# Designing a minibinder against a YHS domain-containing protein

The target was a YHS domain-containing protein from Verrucomicrobiota, possibly a single domain of it, and the binder was an 88-residue miniprotein.

Target sequence: MKLVSSLIASLVFALGAHAAEQTICPIMVDCEIDEEEIVEFEGIEIYMCCGSCVTAWEKNPIYYLKVGIDLGLIPQFEKPGDDLQKKLDEVELLEQRFCPLRPENVVSPESPFVDYKGKRIYFYRDRDIDRRWIGDPEGAFQTAREEGLLPQFD

Starting binder: GPLTEEEYERYKRKFPELFEVIEEMQEIPVAERSPDHLKAFRQELHKFRKELGKDEEARREVFELIERLAEGYISKEDAFLAYDAIFP

In silico complex, binder last:
């Protein structure tokens, strides 16, 4: 078969598309993976785009695994086995998925936060709070809400 | 301090992909940017980060360069966008 193009072809049969390989970082979801930025979960490798994403993963691996599976970004875990699925079902996700100041960066319960208007708002890094949020919290809050980044306030 | 014009041109020759994005940022006022503009800026800055690699001396030079660009050529908000994409 030649493969026209094979799309199908190449189908990819043979091709890497078939491998369903990871291409995007599951924590910084606008960035391609870097083969040198690796974590492991149950003996299976997961790739990140940078060291800060590896650091974030290490603080709560199963949380980021669940988010990455839900986003379709970790194909090697697309169909977890029964034992892993039970663990994933026990993970309680935040209502907030992304940092309000870095909207492609996933946050978790271990991420930096402020308490604002009676709820927690999570950020990707401490410097998002110290350099940006603290200078104009209400402006940043309203902008993030308008962009749909703070669903816990809807 | 801010970059002189000679320093700007020197750094533009050294880091041309970075300055391509910097100059695009200067041409689109912050209030007129769409989500697609911001996505494109971030993607080009991520590509620059990957080309910069693990060279710690060059990374430190770029970090300081962005700070100096923010003193006269780009806004503080644009400097944050660049830092976040290059030094995540």
């Amino acid at each position: 078969m030649k493969l026209v193009s094979s799309l199908i072809a190449s189908l990819v049969f043979a091709l890497g598309a078939h491998a369903a390989e990871q291409t995007i970082c599951p924590i910084m979801v606008d960035c391609e993976i870097d083969e040198e930025e690796i974590v492991e979960f149950e003996g299976i490798e997961i790739y990140m785009c940078c060291g800060s994403c590896v650091t974030a993963w290490e603080k709560n691996p199963i949380y980021y695994l669940k988010v990455g599976i839900d986003l379709g970004l970790i194909p090697q875990f697309e169909k977890p086995g029964d034992d892993l699925q039970k663990k994933l079902d026990e993970v309680e996700l935040l209502e907030q998925r992304f940092c309000p100041l870095r909207p492609e960066n996933v946050v978790s319960p271990e991420s930096p936060f402020v308490d604002y208007k009676g709820k927690r708002i999570y950020f990707y890094r401490d410097r998002d709070i110290d350099r940006r949020w603290i200078g104009d919290p209400e402006g940043a809050f309203q902008t993030a809400r308008e962009e749909g980044l703070l669903p816990q306030f809807d | 301090g801010p970059l002189t014009e000679e320093e700007y041109e020197r750094y533009k020759r050294k880091f041309p992909e970075l300055f391509e994005v910097i100059e695009e940022m200067q041409e689109i006022p912050v209030a007129e940017r769409s989500p697609d503009h911001l996505k494109a800026f971030r993607q080009e800055l991520h590509k620059f980060r990957k080309e910069l690699g693990k060279d710690e001396e060059a990374r430190r030079e770029v970090f300081e360069l962005i700070e100096r660009l923010a003193e006269g050529y780009i806004s503080k908000e644009d400097a944050f966008l660049a830092y976040d994409a290059i030094f995540p």

The target's site included acidic loop residues such as Asp30, Glu32 and Asp34, and a basic patch formed by Arg102, Arg127, Arg131 and Arg132. The binder approached mainly with helices 3 and 5 and its C-terminal tail. All structures and binding outcomes were computed, and none was measured at the bench.

## Alanine 85 to leucine

Ala85, in binder helix 5, had no persistent target contact. Changing it to leucine compromised predicted affinity. The mutant could not be docked reliably, and the contacts offered no explanation.

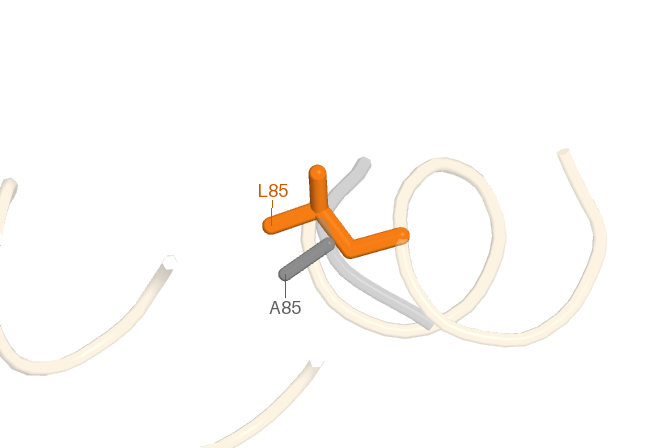
Alanine 85 to leucine, with the old side chain gray and the new one orange; target residues, blue in other close-ups, are too distant to appear. Each close-up shows one of several predicted models, with close polar atoms joined by dashes; the discussion ignores those that don't recur across predictions.

## Lysine 50 to arginine, phenylalanine 80 to tyrosine, tyrosine 83 to glutamate

Lys50, in helix 3, hydrogen-bonded to the backbone of target Glu32 and Ile33. In helix 5, Phe80 rested against target Arg132, and Tyr83 grazed Arg127 and Arg131. With all three changes, the binder was predicted to grip more tightly, and this mutant became the current lead.

Arg50 kept the Glu32 backbone bond, Tyr80 lay against both Arg131 and Arg132, and Glu83 formed a salt bridge with Arg131. Binder Gln43 also gained a bond to the target's Asp30 backbone, and Lys54 a salt bridge with Asp34. An acid plausibly suited the basic patch, although no single change could be credited.

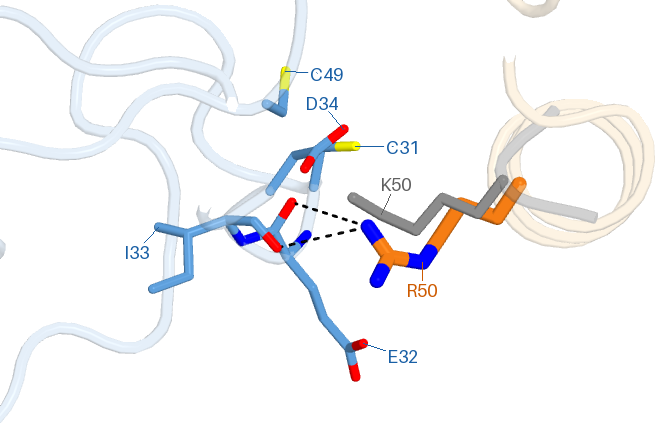
Lysine 50 to arginine, near target Cys31, Glu32, Ile33 and Asp34.

## Proline 35 to alanine, arginine 49 to lysine, lysine 54 to leucine

In helix 3, Pro35 brushed target Glu147 and Arg49 bonded to the Cys49 backbone. Binder loop residue Lys54 paired with target Asp34 and Glu37. Together the changes were predicted to strongly disfavor complex formation. No dependable binding mode emerged, perhaps partly because leucine cannot form salt bridges.

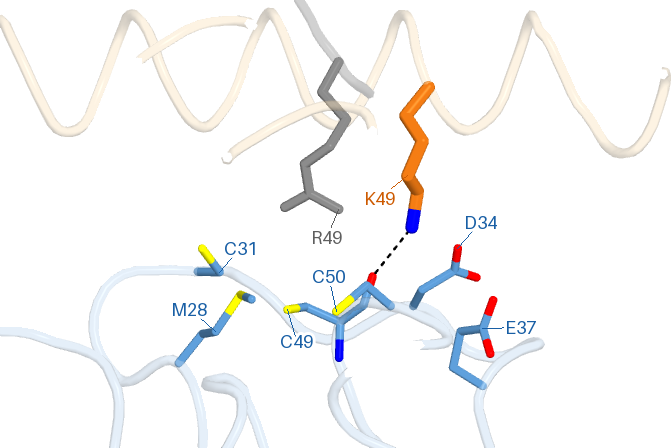
Arginine 49 to lysine, near target Met28, Cys31, Cys49 and Cys50.

## Arginine 42 to lysine, glutamine 43 to arginine, proline 88 to tyrosine

In helix 3, Arg42 paired with target Glu104 and Gln43 hydrogen-bonded to Asp30. The terminal Pro88 nestled against target Met28 and Cys50, its backbone bonding to Ser52 and Arg125. These changes severely compromised predicted affinity and left the binder's placement uncertain. Tyrosine may have been too bulky, but the effects were inseparable.

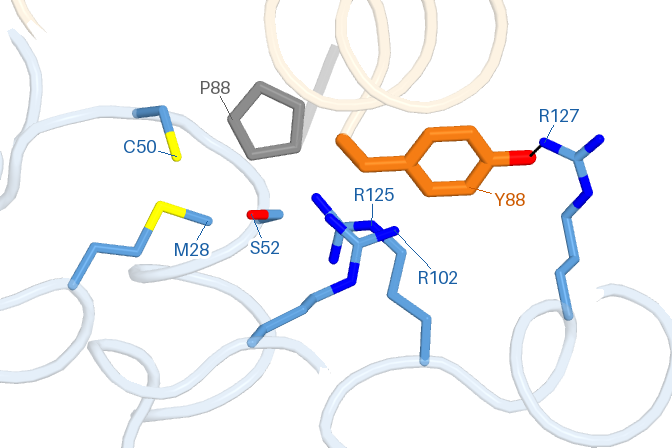
Proline 88 to tyrosine, near target Met28, Cys50, Ser52 and Arg125.

## Arginine 42 to isoleucine, arginine 49 to alanine, phenylalanine 87 to methionine

The binder's two arginines engaged target Glu104 and the Cys49 backbone, while the backbone of Phe87, in the tail, bonded to target Arg127. The mutant was expected to grip far more loosely than the current lead. It had no reliable docked structure, possibly because isoleucine and alanine could not replace the arginines' polar contacts.

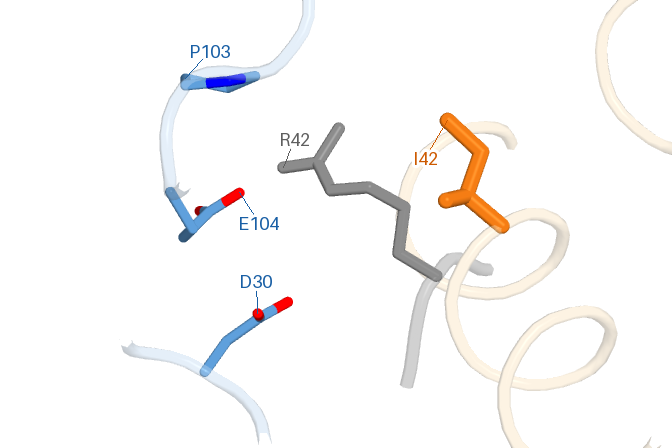
Arginine 42 to isoleucine, near target Asp30, Pro103 and Glu104.

## Glutamate 83 to arginine

Binder Glu83 formed a salt bridge with target Arg131. Arginine here was predicted to strongly disfavor complex formation, and no credible arrangement was found. The reversal probably turned attraction to the basic patch into repulsion.

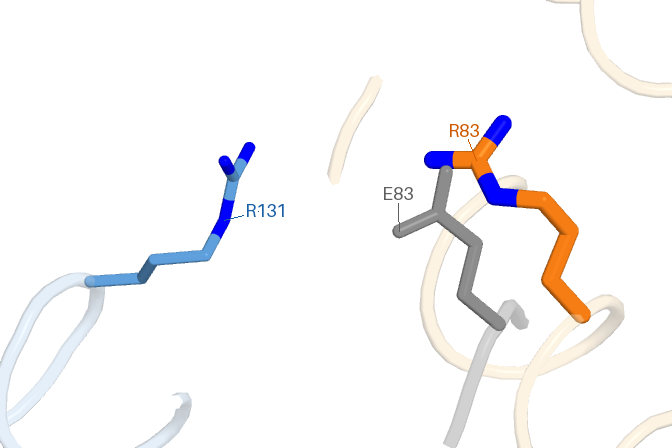
Glutamate 83 to arginine, beside target Arg131.

## Glutamate 83 to aspartate, phenylalanine 87 to methionine, proline 88 to glycine

Glu83 paired with target Arg131, while Phe87 and Pro88 held the binder's tail against the target. The changes sharply reduced predicted affinity, leaving no trustworthy complex. Aspartate's shorter reach or glycine's flexibility could have contributed.

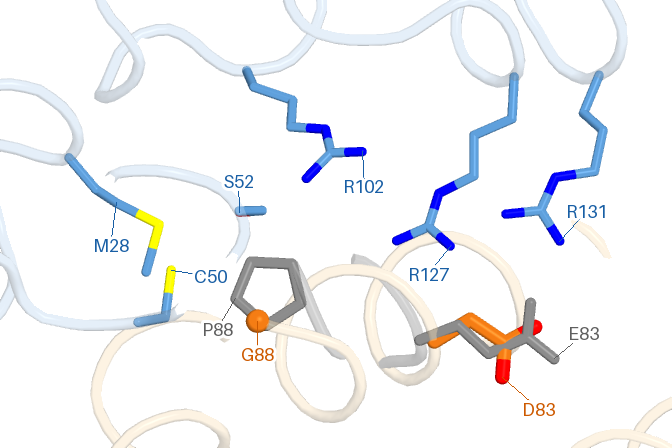
Proline 88 to glycine and glutamate 83 to aspartate, overlaid on the earlier design's pose, near target Met28, Cys50 and Arg131.

## Proline 35 to serine, leucine 81 to valine, glutamate 83 to lysine

Binder Pro35 and Leu81 only skimmed target Glu147 and Arg132, respectively, whereas Glu83 paired with Arg131. The modelled grip became far looser, and docking was unreliable. This was consistent with repulsion of a positive charge at position 83, though the other changes may have mattered.

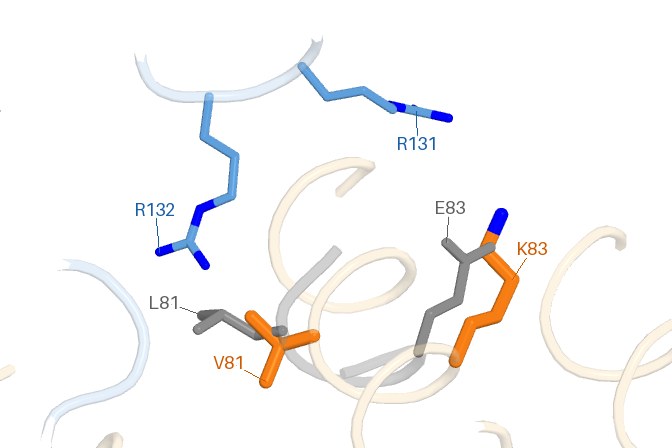
Glutamate 83 to lysine and leucine 81 to valine, beside target Arg131 and Arg132.

## Lysine 47 to arginine, arginine 50 to lysine, glutamate 83 to tyrosine

Lys47, in helix 3, had no lasting target contact. Arg50 bonded to the target's Glu32 backbone, and Glu83 paired with Arg131. The combination was predicted to disfavor complex formation.

Arg47 found no steady partner, Lys50 kept the backbone bond, and Tyr83 merely grazed target Arg127. Binder Tyr80 also lost Arg131, and Lys54 lost Asp34. Restoring two starting residues thus appeared to undo earlier gains, perhaps through the missing Glu83 salt bridge.

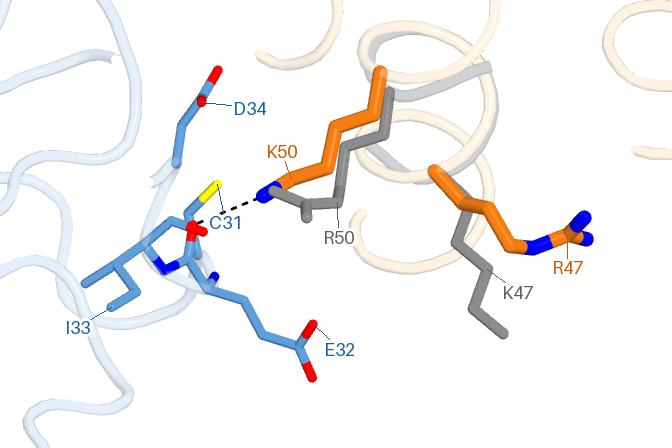
Arginine 50 to lysine and lysine 47 to arginine, near target Cys31, Glu32, Ile33 and Asp34.

## Leucine 38 to lysine

Leu38, in helix 3, made no consistent target contact. Lysine greatly boosted predicted affinity, and this mutant became the current lead. Lys38 formed a salt bridge with target Glu147, and binder Arg50 gained one with Glu32. The long, positive side chain apparently reached an acid that leucine could not use.

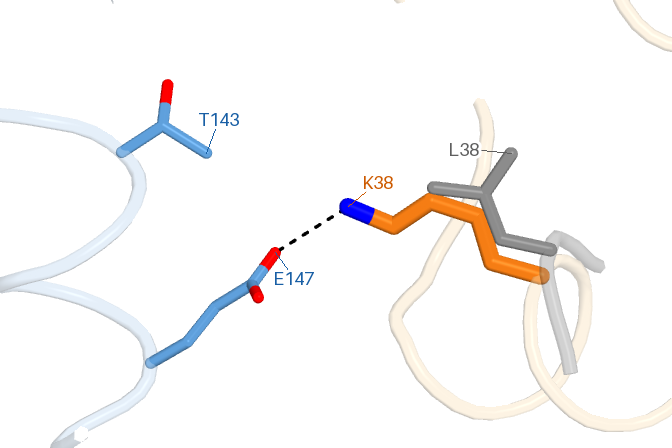
Leucine 38 to lysine, near target Thr143 and Glu147.

## Lysine 38 to phenylalanine

Binder Lys38 paired with target Glu147. With phenylalanine, the binder was expected to grip far more loosely than the current lead. Phe38 found no stable partner, and binder Pro35 lost its contact with Glu147. As with leucine, hydrophobic bulk seemed a poor substitute for charge.

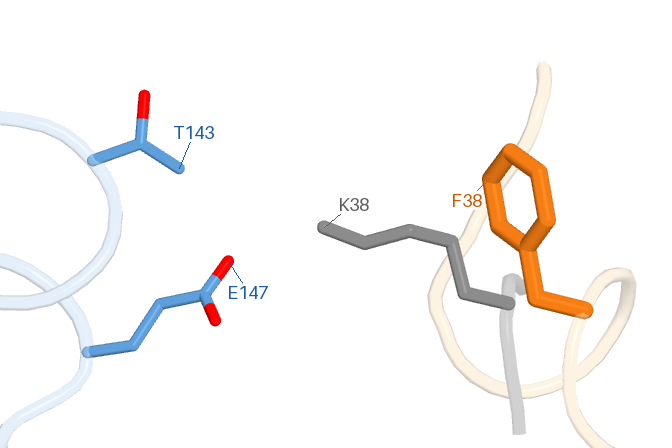
Lysine 38 to phenylalanine, near target Thr143 and Glu147.

## Glutamine 43 to glutamate

Binder Gln43 hydrogen-bonded to the backbone of target Asp30. Glutamate was predicted to disfavor complex formation. Glu43 made no steady contact, probably because it lacked the amide's hydrogen-bond donor and faced another acid.

Binder His46 lost its Asp30 bond, and Pro35 and Lys38 left target Glu147. New salt bridges from binder Lys38 to target Glu104 and binder Glu67 to target Arg131 evidently did not compensate.

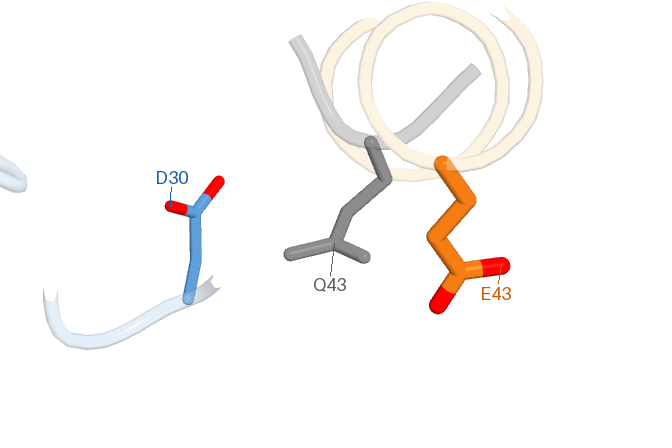
Glutamine 43 to glutamate, beside target Asp30.

## Arginine 49 to lysine

Binder Arg49 bonded to the backbone of target Cys49. Lysine, now introduced alone, compromised predicted affinity. The backbone bond survived, but binder Pro35 and Lys38 lost target Glu147. The local contacts did not explain this, though arginine's broader tip may have positioned helix 3 better.

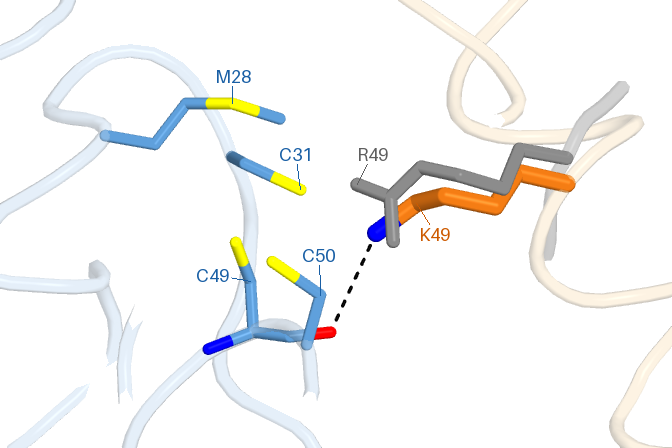
Arginine 49 to lysine, near target Met28, Cys31, Cys49 and Cys50.

## Lysine 54 to glutamate

Binder Lys54 bridged target Asp34 and Glu37. Glutamate loosened the predicted grip. Glu54 kept no regular contact, presumably repelled by the acidic loop, and the salt bridges of binder Lys38 and Arg50 also disappeared.

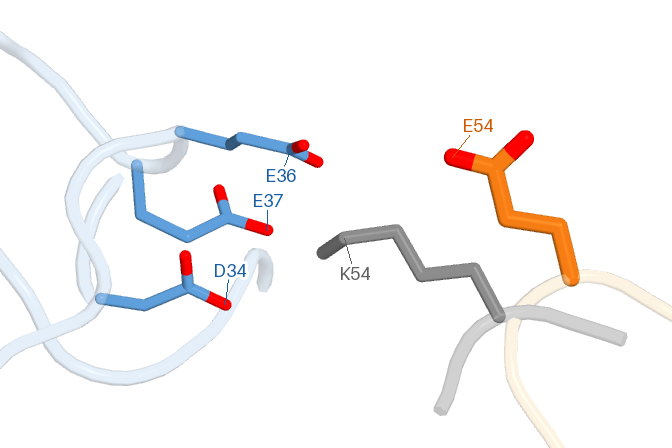
Lysine 54 to glutamate, near target Asp34, Glu36 and Glu37.

## Tyrosine 80 to glutamine

Binder Tyr80 lay against target Arg131 and Arg132. Glutamine was predicted to strongly disfavor complex formation. Gln80 retained only Arg132. Binder His46 gained contact with target Met28, but Pro35 and Lys38 lost Glu147, and Lys54 lost Asp34. An aromatic ring likely offered the arginines a broad surface that glutamine could not.

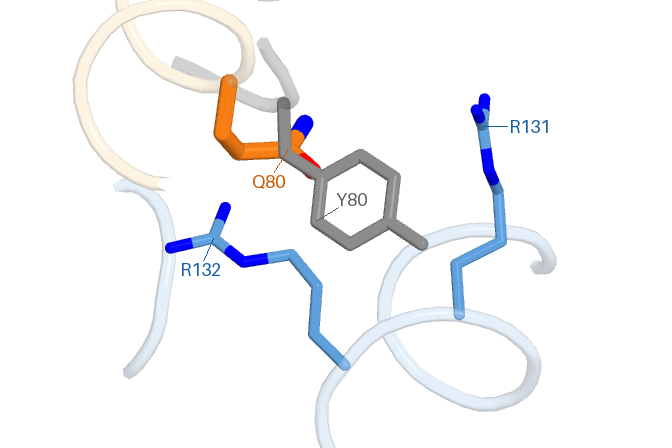
Tyrosine 80 to glutamine, beside target Arg131 and Arg132.

## Lysine 39 to leucine, histidine 46 to phenylalanine, aspartate 84 to lysine

In helix 3, Lys39 brushed target Glu104, while His46 bonded to Asp30 and touched Cys31. Asp84, in helix 5, paired with target Arg102, Arg127, Arg131 and Arg132, despite lying near Asp128. The changes severely compromised predicted affinity, and no convincing complex formed in the model. Lysine amid the arginines was a plausible cause, as was losing histidine's hydrogen bond.

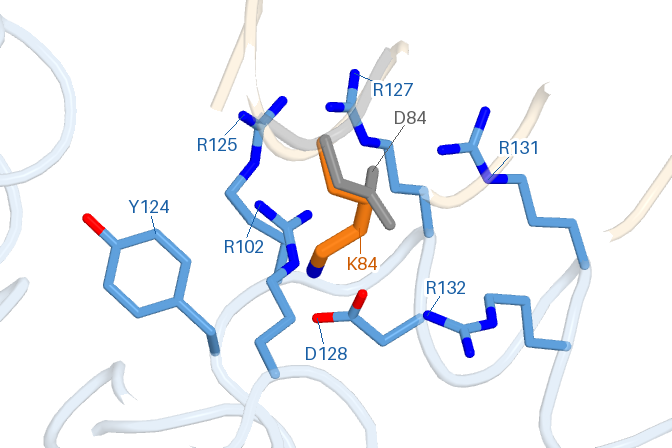
Aspartate 84 to lysine, overlaid on the earlier design's pose, among target Arg102, Arg127, Arg131 and Arg132.

## Arginine 50 to aspartate, tyrosine 80 to arginine, glutamate 83 to aspartate

Binder Arg50 paired with target Glu32, Tyr80 rested on Arg131 and Arg132, and Glu83 paired with Arg131. The mutant was expected to grip far more loosely than the current lead, and its position was unresolved. Asp50 and Arg80 would each have faced like charges, so either could have contributed.

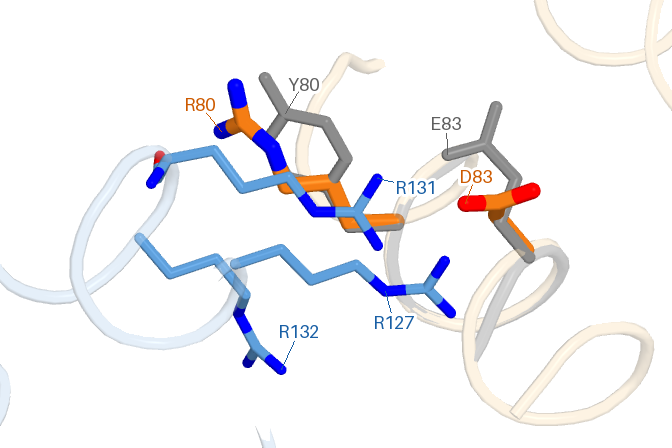
Tyrosine 80 to arginine and glutamate 83 to aspartate, overlaid on the earlier design's pose, near target Arg127, Arg131 and Arg132.

## The final design

The best design carried leucine 38 to lysine, lysine 50 to arginine, phenylalanine 80 to tyrosine and tyrosine 83 to glutamate. It was predicted to bind far better than the starting binder, with a confidently modelled interface.

Final binder: GPLTEEEYERYKRKFPELFEVIEEMQEIPVAERSPDHKKAFRQELHKFRRELGKDEEARREVFELIERLAEGYISKEDAYLAEDAIFP

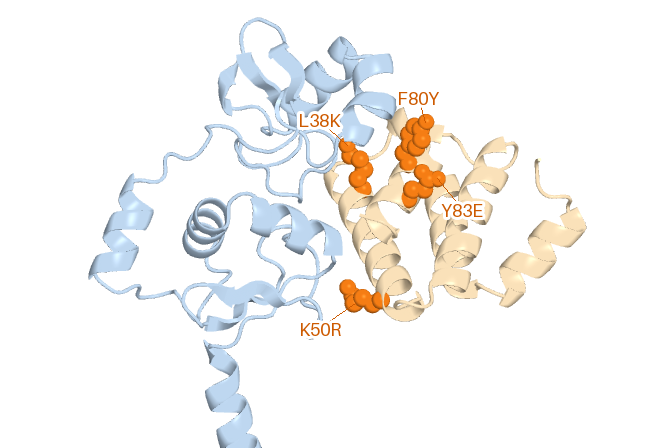
The final complex, with the target pale blue, the binder pale orange and the changed side chains as orange spheres.

## What the target wants from a binder

The predictions favored matching each charged region with its opposite. Along binder helix 3 and the following loop, this meant Lys38 for target Glu147, Arg50 for Glu32, Lys54 for Asp34 and Glu37, and Arg42 near Asp30 and Glu104. Hydrogen-bond donors completed this face: Gln43 and His46 for target Asp30, and arginine rather than lysine at binder position 49 for the target's Cys49 backbone.

Against the target's arginines, the predictions favored an aromatic residue at binder position 80 and acids at 83 and 84. The binder's Phe87 and Pro88 supplied backbone bonds, with the proline fitting against target Met28 and Cys50. The roles of Arg42, His46, Arg50, Asp84 and the tail were less certain, since these were changed only in combinations.

The predictions argued against hydrophobic residues at binder position 38, acids at 43 or 54, glutamine at 80, positive charge at 83 and leucine at 85.